Student: What is the starting design, and how does it sit on its target?

Tutor: It is a 68-residue minibinder against an RNA polymerase sigma-70 region 4 domain-containing protein from Chloroflexota.

Target: MPNISDNTLHQLDALNNWLGAVYGEGTAFGTLLLDAGFSEAEIEQIKRQHLSEFLQAVIDLMAGYTDLSNEWRNRLMVQHYGLIDGKPVALHAIGDSVGVNEHRIRQLVKKRLDLYRDPKRQAKFQYDFAAIGRRLLDNESSSQG

Starting binder: MTEEDKKLTDEELIKKFLKQLKEGIKQYKEVAKKMSDGEDKRLHKYLFKAEIKYKIKRLINFIKKRNQ

Co-folded model of the target and the binder:
């Protein structure tokens, strides 16, 4: 039986939604890796055996693209999509929690998404995304530390 | 959790986490001090608290799993 938790499956859904928002409808975990030269067998292996580790590394990668003064804006986007825990938070719910208009929350998230939609950042992210997958497959064949 | 983190004892992990938390609070305060917008301040605080809660949960879960 698979060891993939419901939380991890929801995180994968969250990632796929975010990738669709950044790269365009139809882009997902698997299609992005296919475009980067992974075989379907390799993608399935990552999904079956390394999904939780992969998703955590992607979140860490996204944090590395954010400077200190904008880190909270990245955290807003990440929370809305539910990338960390698989539990998206609606824009109105975030706004209600802090007494901020939903429109303001939407604008902040949109501005953050637009930064990732820059073609150079898309290319860099895809390269780093693929590097995570390649690393996890290579570590499968070596000693675990 | 990095591969190097996995080699640390529970006590070393907790000490490292507390050091990172202290630095994180310092950085939070530096950003907050420069903010002039009240709505941004409330969002910044809310999001920082959520991040800390998540990091604590992740640390606790790692330690529990490792000590099973």
């Amino acid at each position: 039986m698979p060891n993939i938790s419901d939380n991890t499956l929801h995180q994968l859904d969250a990632l796929n939604n975010w990738l669709g928002a950044v790269y365009g409808e139809g882009t997902a975990f698997g299609t992005l890796l296919l475009d980067a030269g992974f075989s379907e067998a390799e993608i399935e292996q990552i999904k079956r055996q390394h999904l939780s580790e992969f998703l955590q590394a992607v979140i860490d990668l996204m944090a590395g693209y954010t400077d200190l003064s904008n880190e909270w804006r990245n955290r807003l986007m990440v929370q809305h999509y539910g990338l960390i825990d698989g539990k998206p938070v609606a824009l109105h719910a975030i706004g209600d929690s802090v007494g901020v208009n939903e429109h303001r929350i939407r604008q902040l998230v949109k501005k953050r998404l637009d930064l990732y939609r820059d073609p150079k950042r898309q290319a860099k992210f895809q390269y780093d995304f693929a590097a995570i997958g390649r690393r996890l497959l290579d570590n499968e064949s070596s000693s675990q530390g | 959790m990095t591969e190097e983190d996995k080699k640390l004892t529970d006590e070393e992990l907790i000490k490292k986490f507390l050091k990172q938390l202290k630095e994180g609070i310092k950085q939070y305060k530096e950003v907050a001090k420069k903010m002039s917008d009240g709505e941004d301040k409330r969002l910044h605080k809310y999001l920082f608290k959520a991040e800390i809660k998540y990091k604590i949960k992740r640390l606790i879960n790692f330690i529990k799993k490792r000590n099973q």

All structures and binding outcomes here are computed predictions, not measurements. The binder's third helix lies across the target's Trp72, Arg75, Leu76, Gln79 and Val98, while its second helix touches target Leu68. Each mutant is compared with the template, the best design so far.

Student: What does Asp37→Gln + Glu39→Trp do to the binder?

Tutor: Predicted affinity is far lower, and no reliable binding arrangement emerges. Loop residue Asp37 has no lasting target contact, while Glu39 rests against target Val100. A bulky indole may fit poorly there, but either substitution could be responsible.

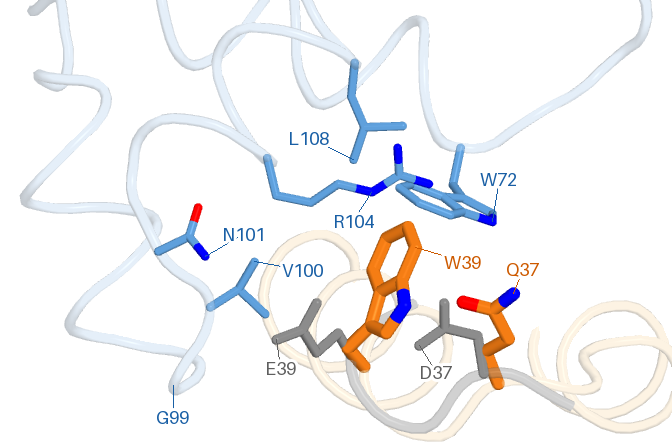
Glu39→Trp and Asp37→Gln near target Val100 and Arg104, with old side chains gray, new ones orange and target residues blue. Here and below, any dashes link polar atoms that lie close in one sampled model; the discussion ignores those that don't recur across predictions.

Student: And Arg42→Gln + Tyr46→Leu + Phe48→Tyr?

Tutor: A large predicted loss, with the binder's placement uncertain. In the template, Arg42 hydrogen-bonds to the backbone of target Val98 and Gly99, and Tyr46 to target Gln79; Phe48 makes no regular contact. Glutamine has less reach and leucine lacks a hydroxyl, so those bonds may be forfeited.

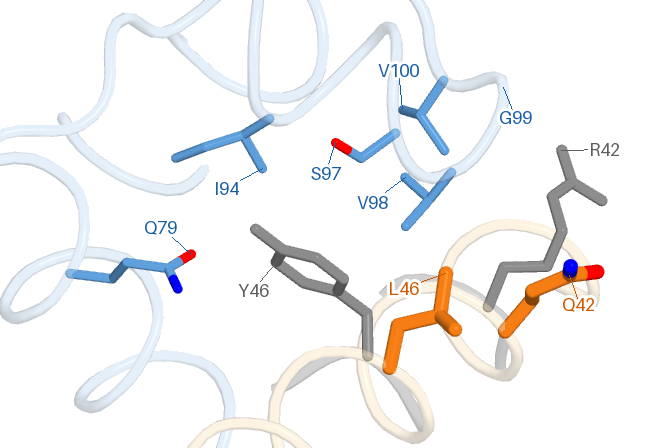
Tyr46→Leu and Arg42→Gln, overlaid on the template's pose, near target Gln79, Val98 and Gly99.

Student: How does Leu43→Asn + Leu47→Phe fare?

Tutor: It is expected to be a much weaker binder, with no dependable docking. Leu43 nestles among the target's Trp72, Val98, Val100 and Ile105, and Leu47 against its Trp72, Arg75 and Leu76. Burying a polar amide is probably costly, and phenylalanine may add crowding.

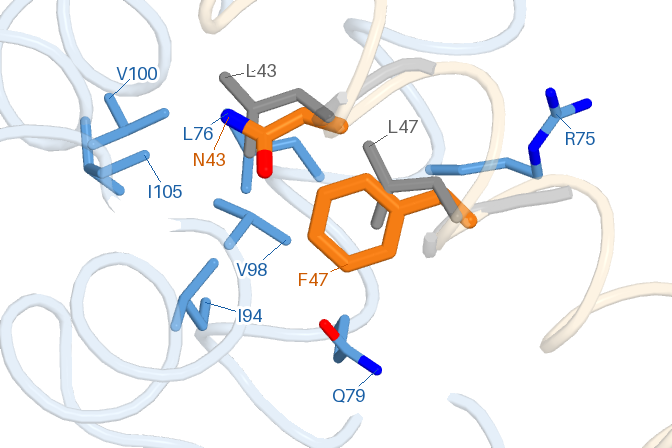
Leu47→Phe and Leu43→Asn, overlaid on the template's pose, near target Leu76, Val98 and Ile105.

Student: What about Gln27→Leu + His44→Trp?

Tutor: Predicted affinity decreases. Gln27 lies against target Leu68, which Leu27 only grazes. Trp44 keeps the histidine's contact with target Trp72 and adds Arg75, but binder Tyr46 loses its hydrogen bond to Gln79. Extra hydrophobic surface apparently does not compensate.

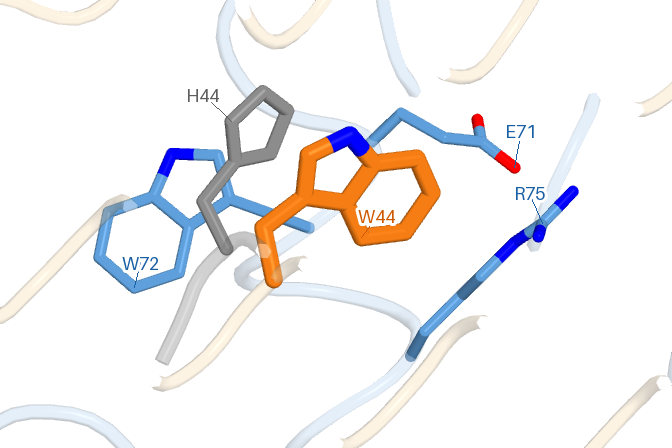
His44→Trp beside target Glu71, Trp72 and Arg75.

Student: Is Val31→Trp + Leu47→Val expected to help or hurt?

Tutor: It is expected to hurt. Val47 keeps the leucine's partners, but Trp31 trades valine's contacts with target Leu68 and Ser69 for a glancing touch on Trp72. Binder Gln27 and Met35 lose contacts too, suggesting that the large ring displaces the second helix.

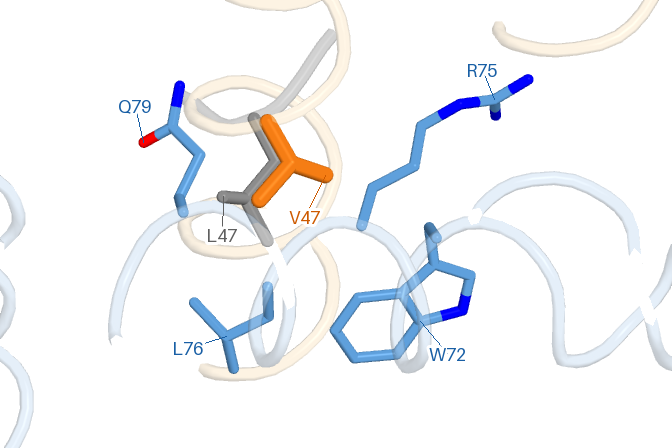
Leu47→Val beside target Trp72, Arg75 and Leu76.

Student: What happens with Gln27→His + Glu39→Met + Arg58→Thr?

Tutor: Predicted affinity is lower. His27 swaps contact with target Leu68 for a hydrogen bond to Glu71, and Met39 stays on target Val100. Short Thr58 loses arginine's hydrogen bond to target Gln56, and binder Arg42, Leu43 and Tyr46 each give up an interaction. The cause could be shared.

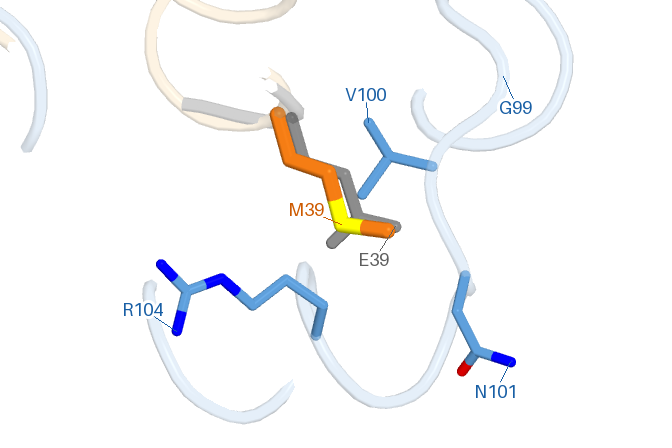
Glu39→Met beside target Val100 and Arg104.

Student: And Leu47→Met + Phe48→Leu?

Tutor: This brings a predicted loss. Met47 touches the same target residues as leucine, and position 48 remains out of contact. However, binder Met35, Arg42 and Tyr46 lose interactions, so the effect may be indirect, perhaps through the binder's own packing.

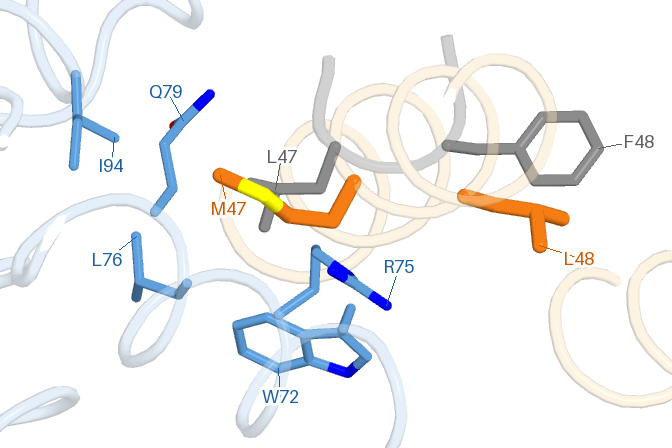
Leu47→Met and Phe48→Leu near target Trp72, Arg75 and Leu76.

Student: What if the pair is Tyr46→Arg + Leu47→Met?

Tutor: Predicted affinity falls sharply, and the binder docks differently. Arg46 hydrogen-bonds to target Val98's backbone, replacing the ring's contacts with Gln79, Ser97 and Val98. Met47 leaves Arg75 and Leu76, touching Trp72 and Val98. The tyrosine may help position the helix.

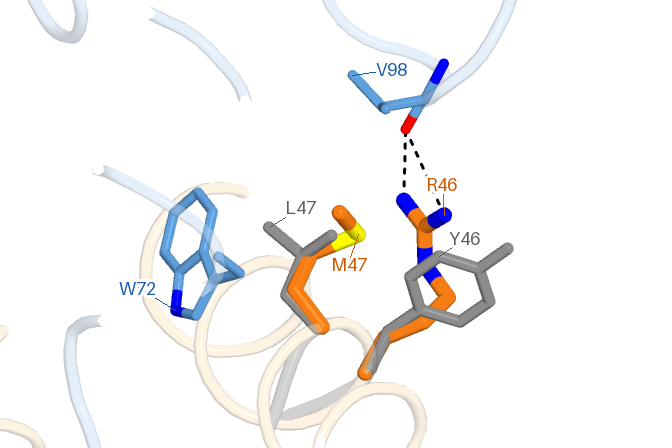
Tyr46→Arg and Leu47→Met, with the old binder overlaid on the new pose, near target Trp72 and Val98.

Student: How about His44→Lys + Phe48→Leu?

Tutor: That is expected to hurt badly, and no trustworthy complex forms. His44 normally leans on target Trp72; lysine removes the ring and brings positive charge near target Arg75. Repulsion is plausible, though Phe48→Leu also appears in an earlier unfavorable mutant.

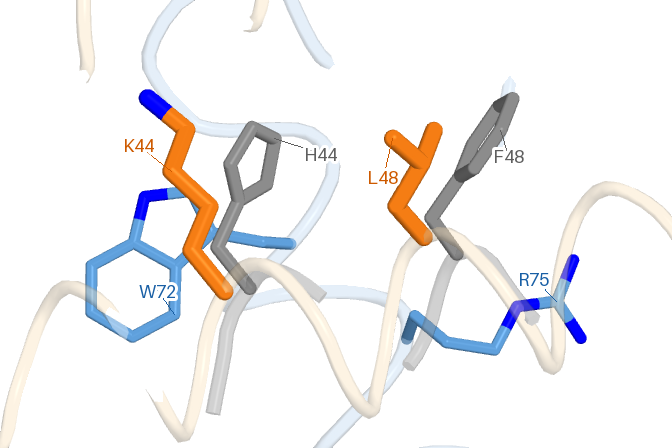
His44→Lys and Phe48→Leu near target Trp72 and Arg75.

Student: What comes of Leu43→His + Leu47→Phe + Glu51→Ala?

Tutor: A large predicted loss, without a settled binding mode. A polar side chain again replaces Leu43 in the target's hydrophobic pocket, and alanine removes the acid lying against target Arg75. Both polar replacements at 43 come with Phe47, so their effects cannot be separated.

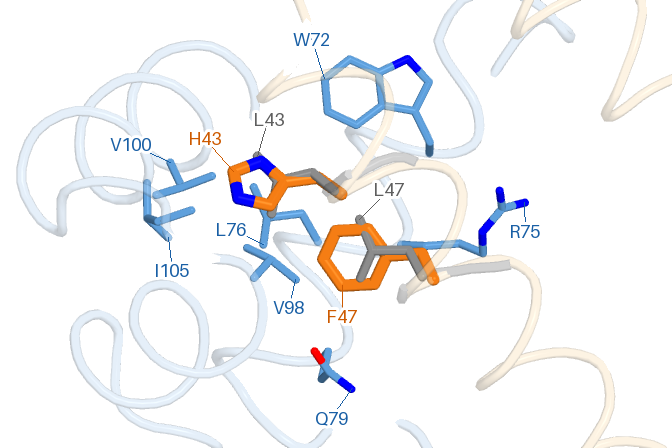
Leu47→Phe and Leu43→His, overlaid on the template's pose, near target Trp72, Leu76 and Val98.

Student: And Lys7→Thr + Gln27→Arg?

Tutor: Predicted affinity increases, and this mutant becomes the template. Position 7, in the first helix, stays clear of the target. Arg27 lies against target Leu68, as glutamine does. The contacts leave the gain unexplained, though a positive charge may suit nearby target Glu71.

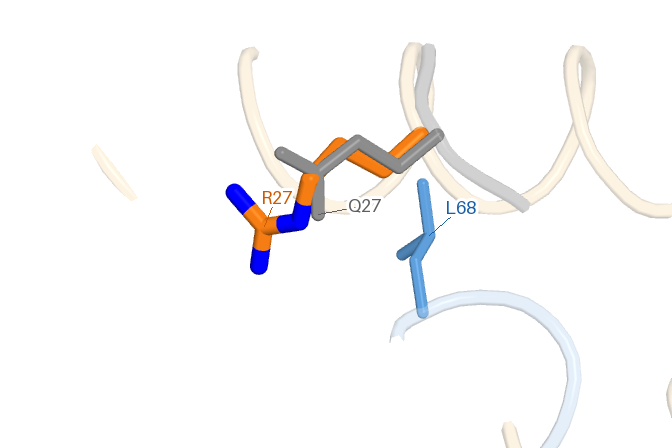
Gln27→Arg beside target Leu68.

Student: What does Ala50→Thr + Lys65→Arg do?

Tutor: It gives a predicted gain, and both substitutions carry forward. Ala50 only brushes target Gln79, whereas threonine's hydroxyl can hydrogen-bond to it. That bond is the likelier contributor, since neither residue at 65 engages the target. Binder Tyr54 does lose a hydrogen bond to target Gln56.

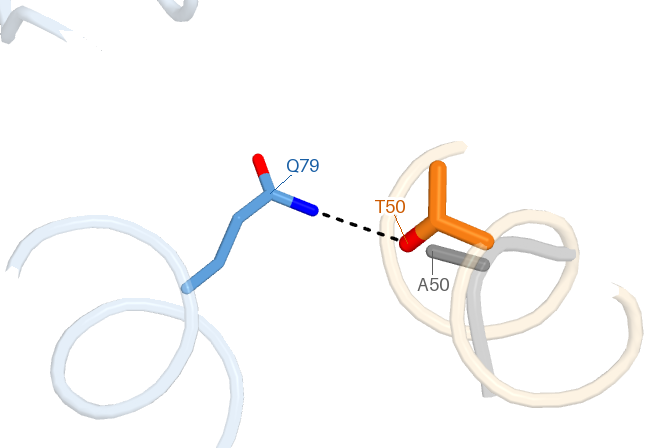
Ala50→Thr beside target Gln79.

Student: How does Thr7→Lys + Glu30→Ile + Leu43→Met compare?

Tutor: Predicted affinity is higher, making this the new template. The restored Lys7 makes no contact. Ile30 settles onto target Leu68, which glutamate merely skims, and flexible Met43 keeps leucine's partners while reaching target Leu108. Both plausibly improve hydrophobic packing. Binder Glu39 gains a salt bridge to target Arg104, while Asp40 loses one to Arg73. Target Gln79 exchanges binder Tyr46 for a hydrogen bond with Leu47's backbone.

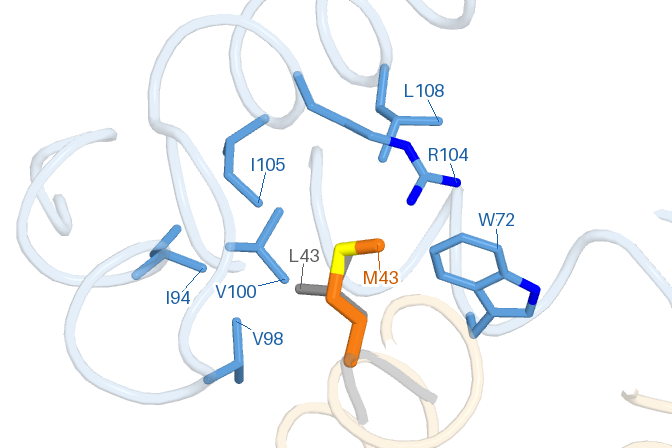
Leu43→Met among target Trp72, Val98, Val100, Ile105 and Leu108.

Student: What about Thr2→Lys + Met43→Phe?

Tutor: It is expected to be a far weaker binder. Lys2 loses threonine's faint contact with target Glu53. Phe43 keeps methionine's partners, but binder Ile30 and Met35 lose their packing, and Asp40 its salt bridge to target Arg104. The rigid ring may prop the interface open.

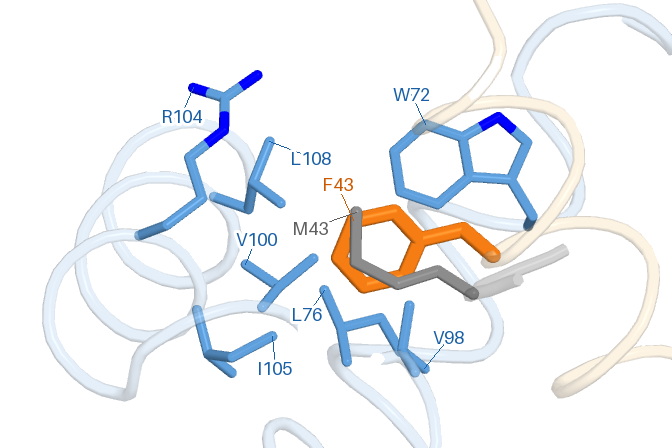
Met43→Phe among target Trp72, Val98, Ile105 and Leu108.

Student: And Ile30→Leu + Asp40→Asn?

Tutor: Predicted affinity decreases. Leu30 still touches target Leu68 and Asn40 still touches Trp72, but the neutral amide cannot keep aspartate's salt bridge to target Arg104. Binder Glu39 loses its bridge as well, which points to charge pairing as the likely cost.

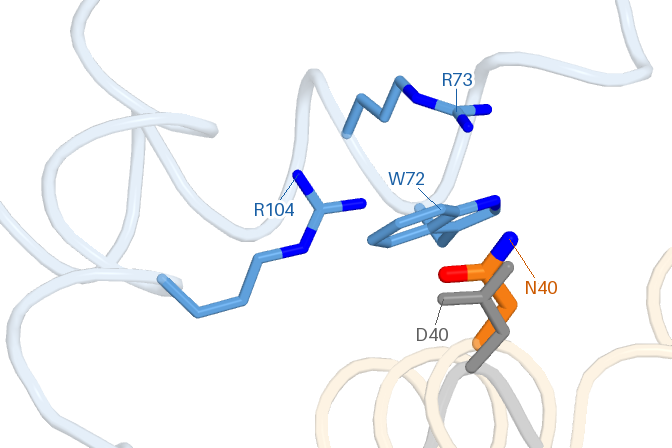
Asp40→Asn near target Trp72, Arg73 and Arg104.

Student: What is the outcome for Arg42→Met + Met43→Arg?

Tutor: A steep predicted loss, with no convincing placement. Methionine cannot reproduce Arg42's hydrogen bonds to the target backbone, and Arg43 would bring charge into the hydrophobic pocket near target Arg104. The composition is unchanged, but each side chain seems mismatched to its surroundings.

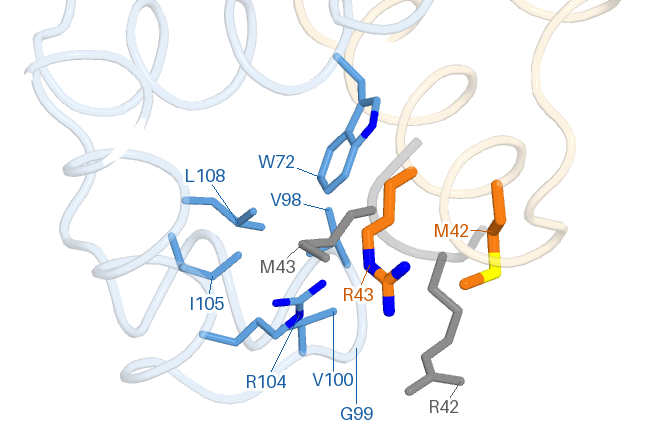
Met43→Arg and Arg42→Met near target Val98, Gly99, Arg104 and Ile105.

Student: How about Met1→Leu + Glu3→Thr + Leu47→Ala?

Tutor: Predicted affinity is about the same, so the template stays. Leu1 loses methionine's slight touch on target Glu53, while Thr3 replaces a like-charge encounter with that residue by a hydrogen bond. Ala47 retains leucine's partners, and binder Met43 and Tyr46 now reach target Leu76. Neighbors may compensate for the smaller side chain, or Thr3 may offset a cost.

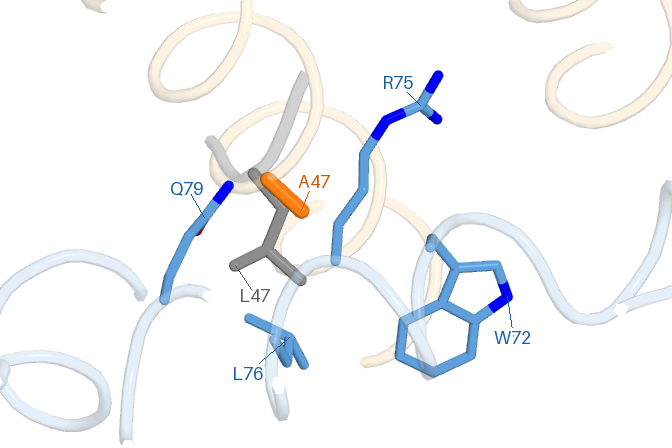
Leu47→Ala beside target Trp72, Arg75, Leu76 and Gln79.

Student: And Glu3→Val + Tyr46→Ala?

Tutor: Predicted affinity is much lower. Val3 no longer meets target Glu53, and Ala46 keeps Val98 but loses tyrosine's contact with Ser97. The binder shifts, gaining some contacts but pulling Arg27 and Ile30 off target Leu68 and Met35 off Trp72. This again suggests that the ring steadies the pose.

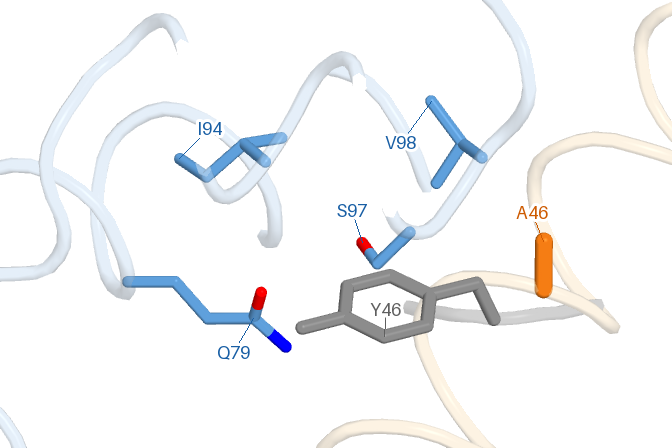
Tyr46→Ala near target Gln79, Ile94, Ser97 and Val98.

Student: Which design is best overall?

Tutor: The one carrying Gln27→Arg + Glu30→Ile + Leu43→Met + Ala50→Thr + Lys65→Arg. Its predicted affinity is far higher than the starting design's, and its interface is modelled with confidence.

Final binder: MTEEDKKLTDEELIKKFLKQLKEGIKRYKIVAKKMSDGEDKRMHKYLFKTEIKYKIKRLINFIKRRNQ

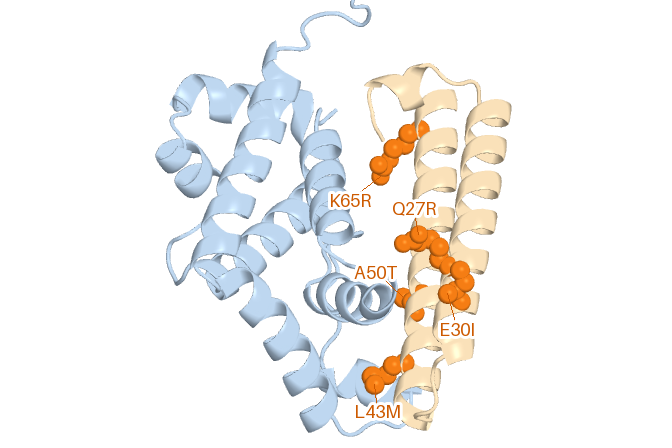
The final complex, with the target pale blue, the binder pale orange and side chains differing from the start as orange spheres.

Student: So what does this target want from a binder?

Tutor: The predictions favor a third helix with a flexible hydrophobic residue at 43, here methionine, in the pocket formed by target Trp72, Val98, Val100, Ile105 and Leu108. Around it, they favor Arg42 for backbone hydrogen bonds, His44 against Trp72, the Tyr46 ring on Ser97 and Val98, and a small polar Thr50 beside Gln79. Position 47 suits leucine, though alanine is tolerated in one combination.

At the edges, acidic binder residues at 39, 40 and 51 pair with target Arg104 and Arg75. On the second helix, Arg27, Ile30 and Val31 cover target Leu68, and Arg27 forms a salt bridge to Glu71 in the final design.

The predictions disfavor polar, charged or aromatic residues at 43, tryptophan at 31, 39 or 44, and removal of Arg42, Tyr46 or Asp40's charge. Because every mutant combines substitutions, these preferences remain inferences.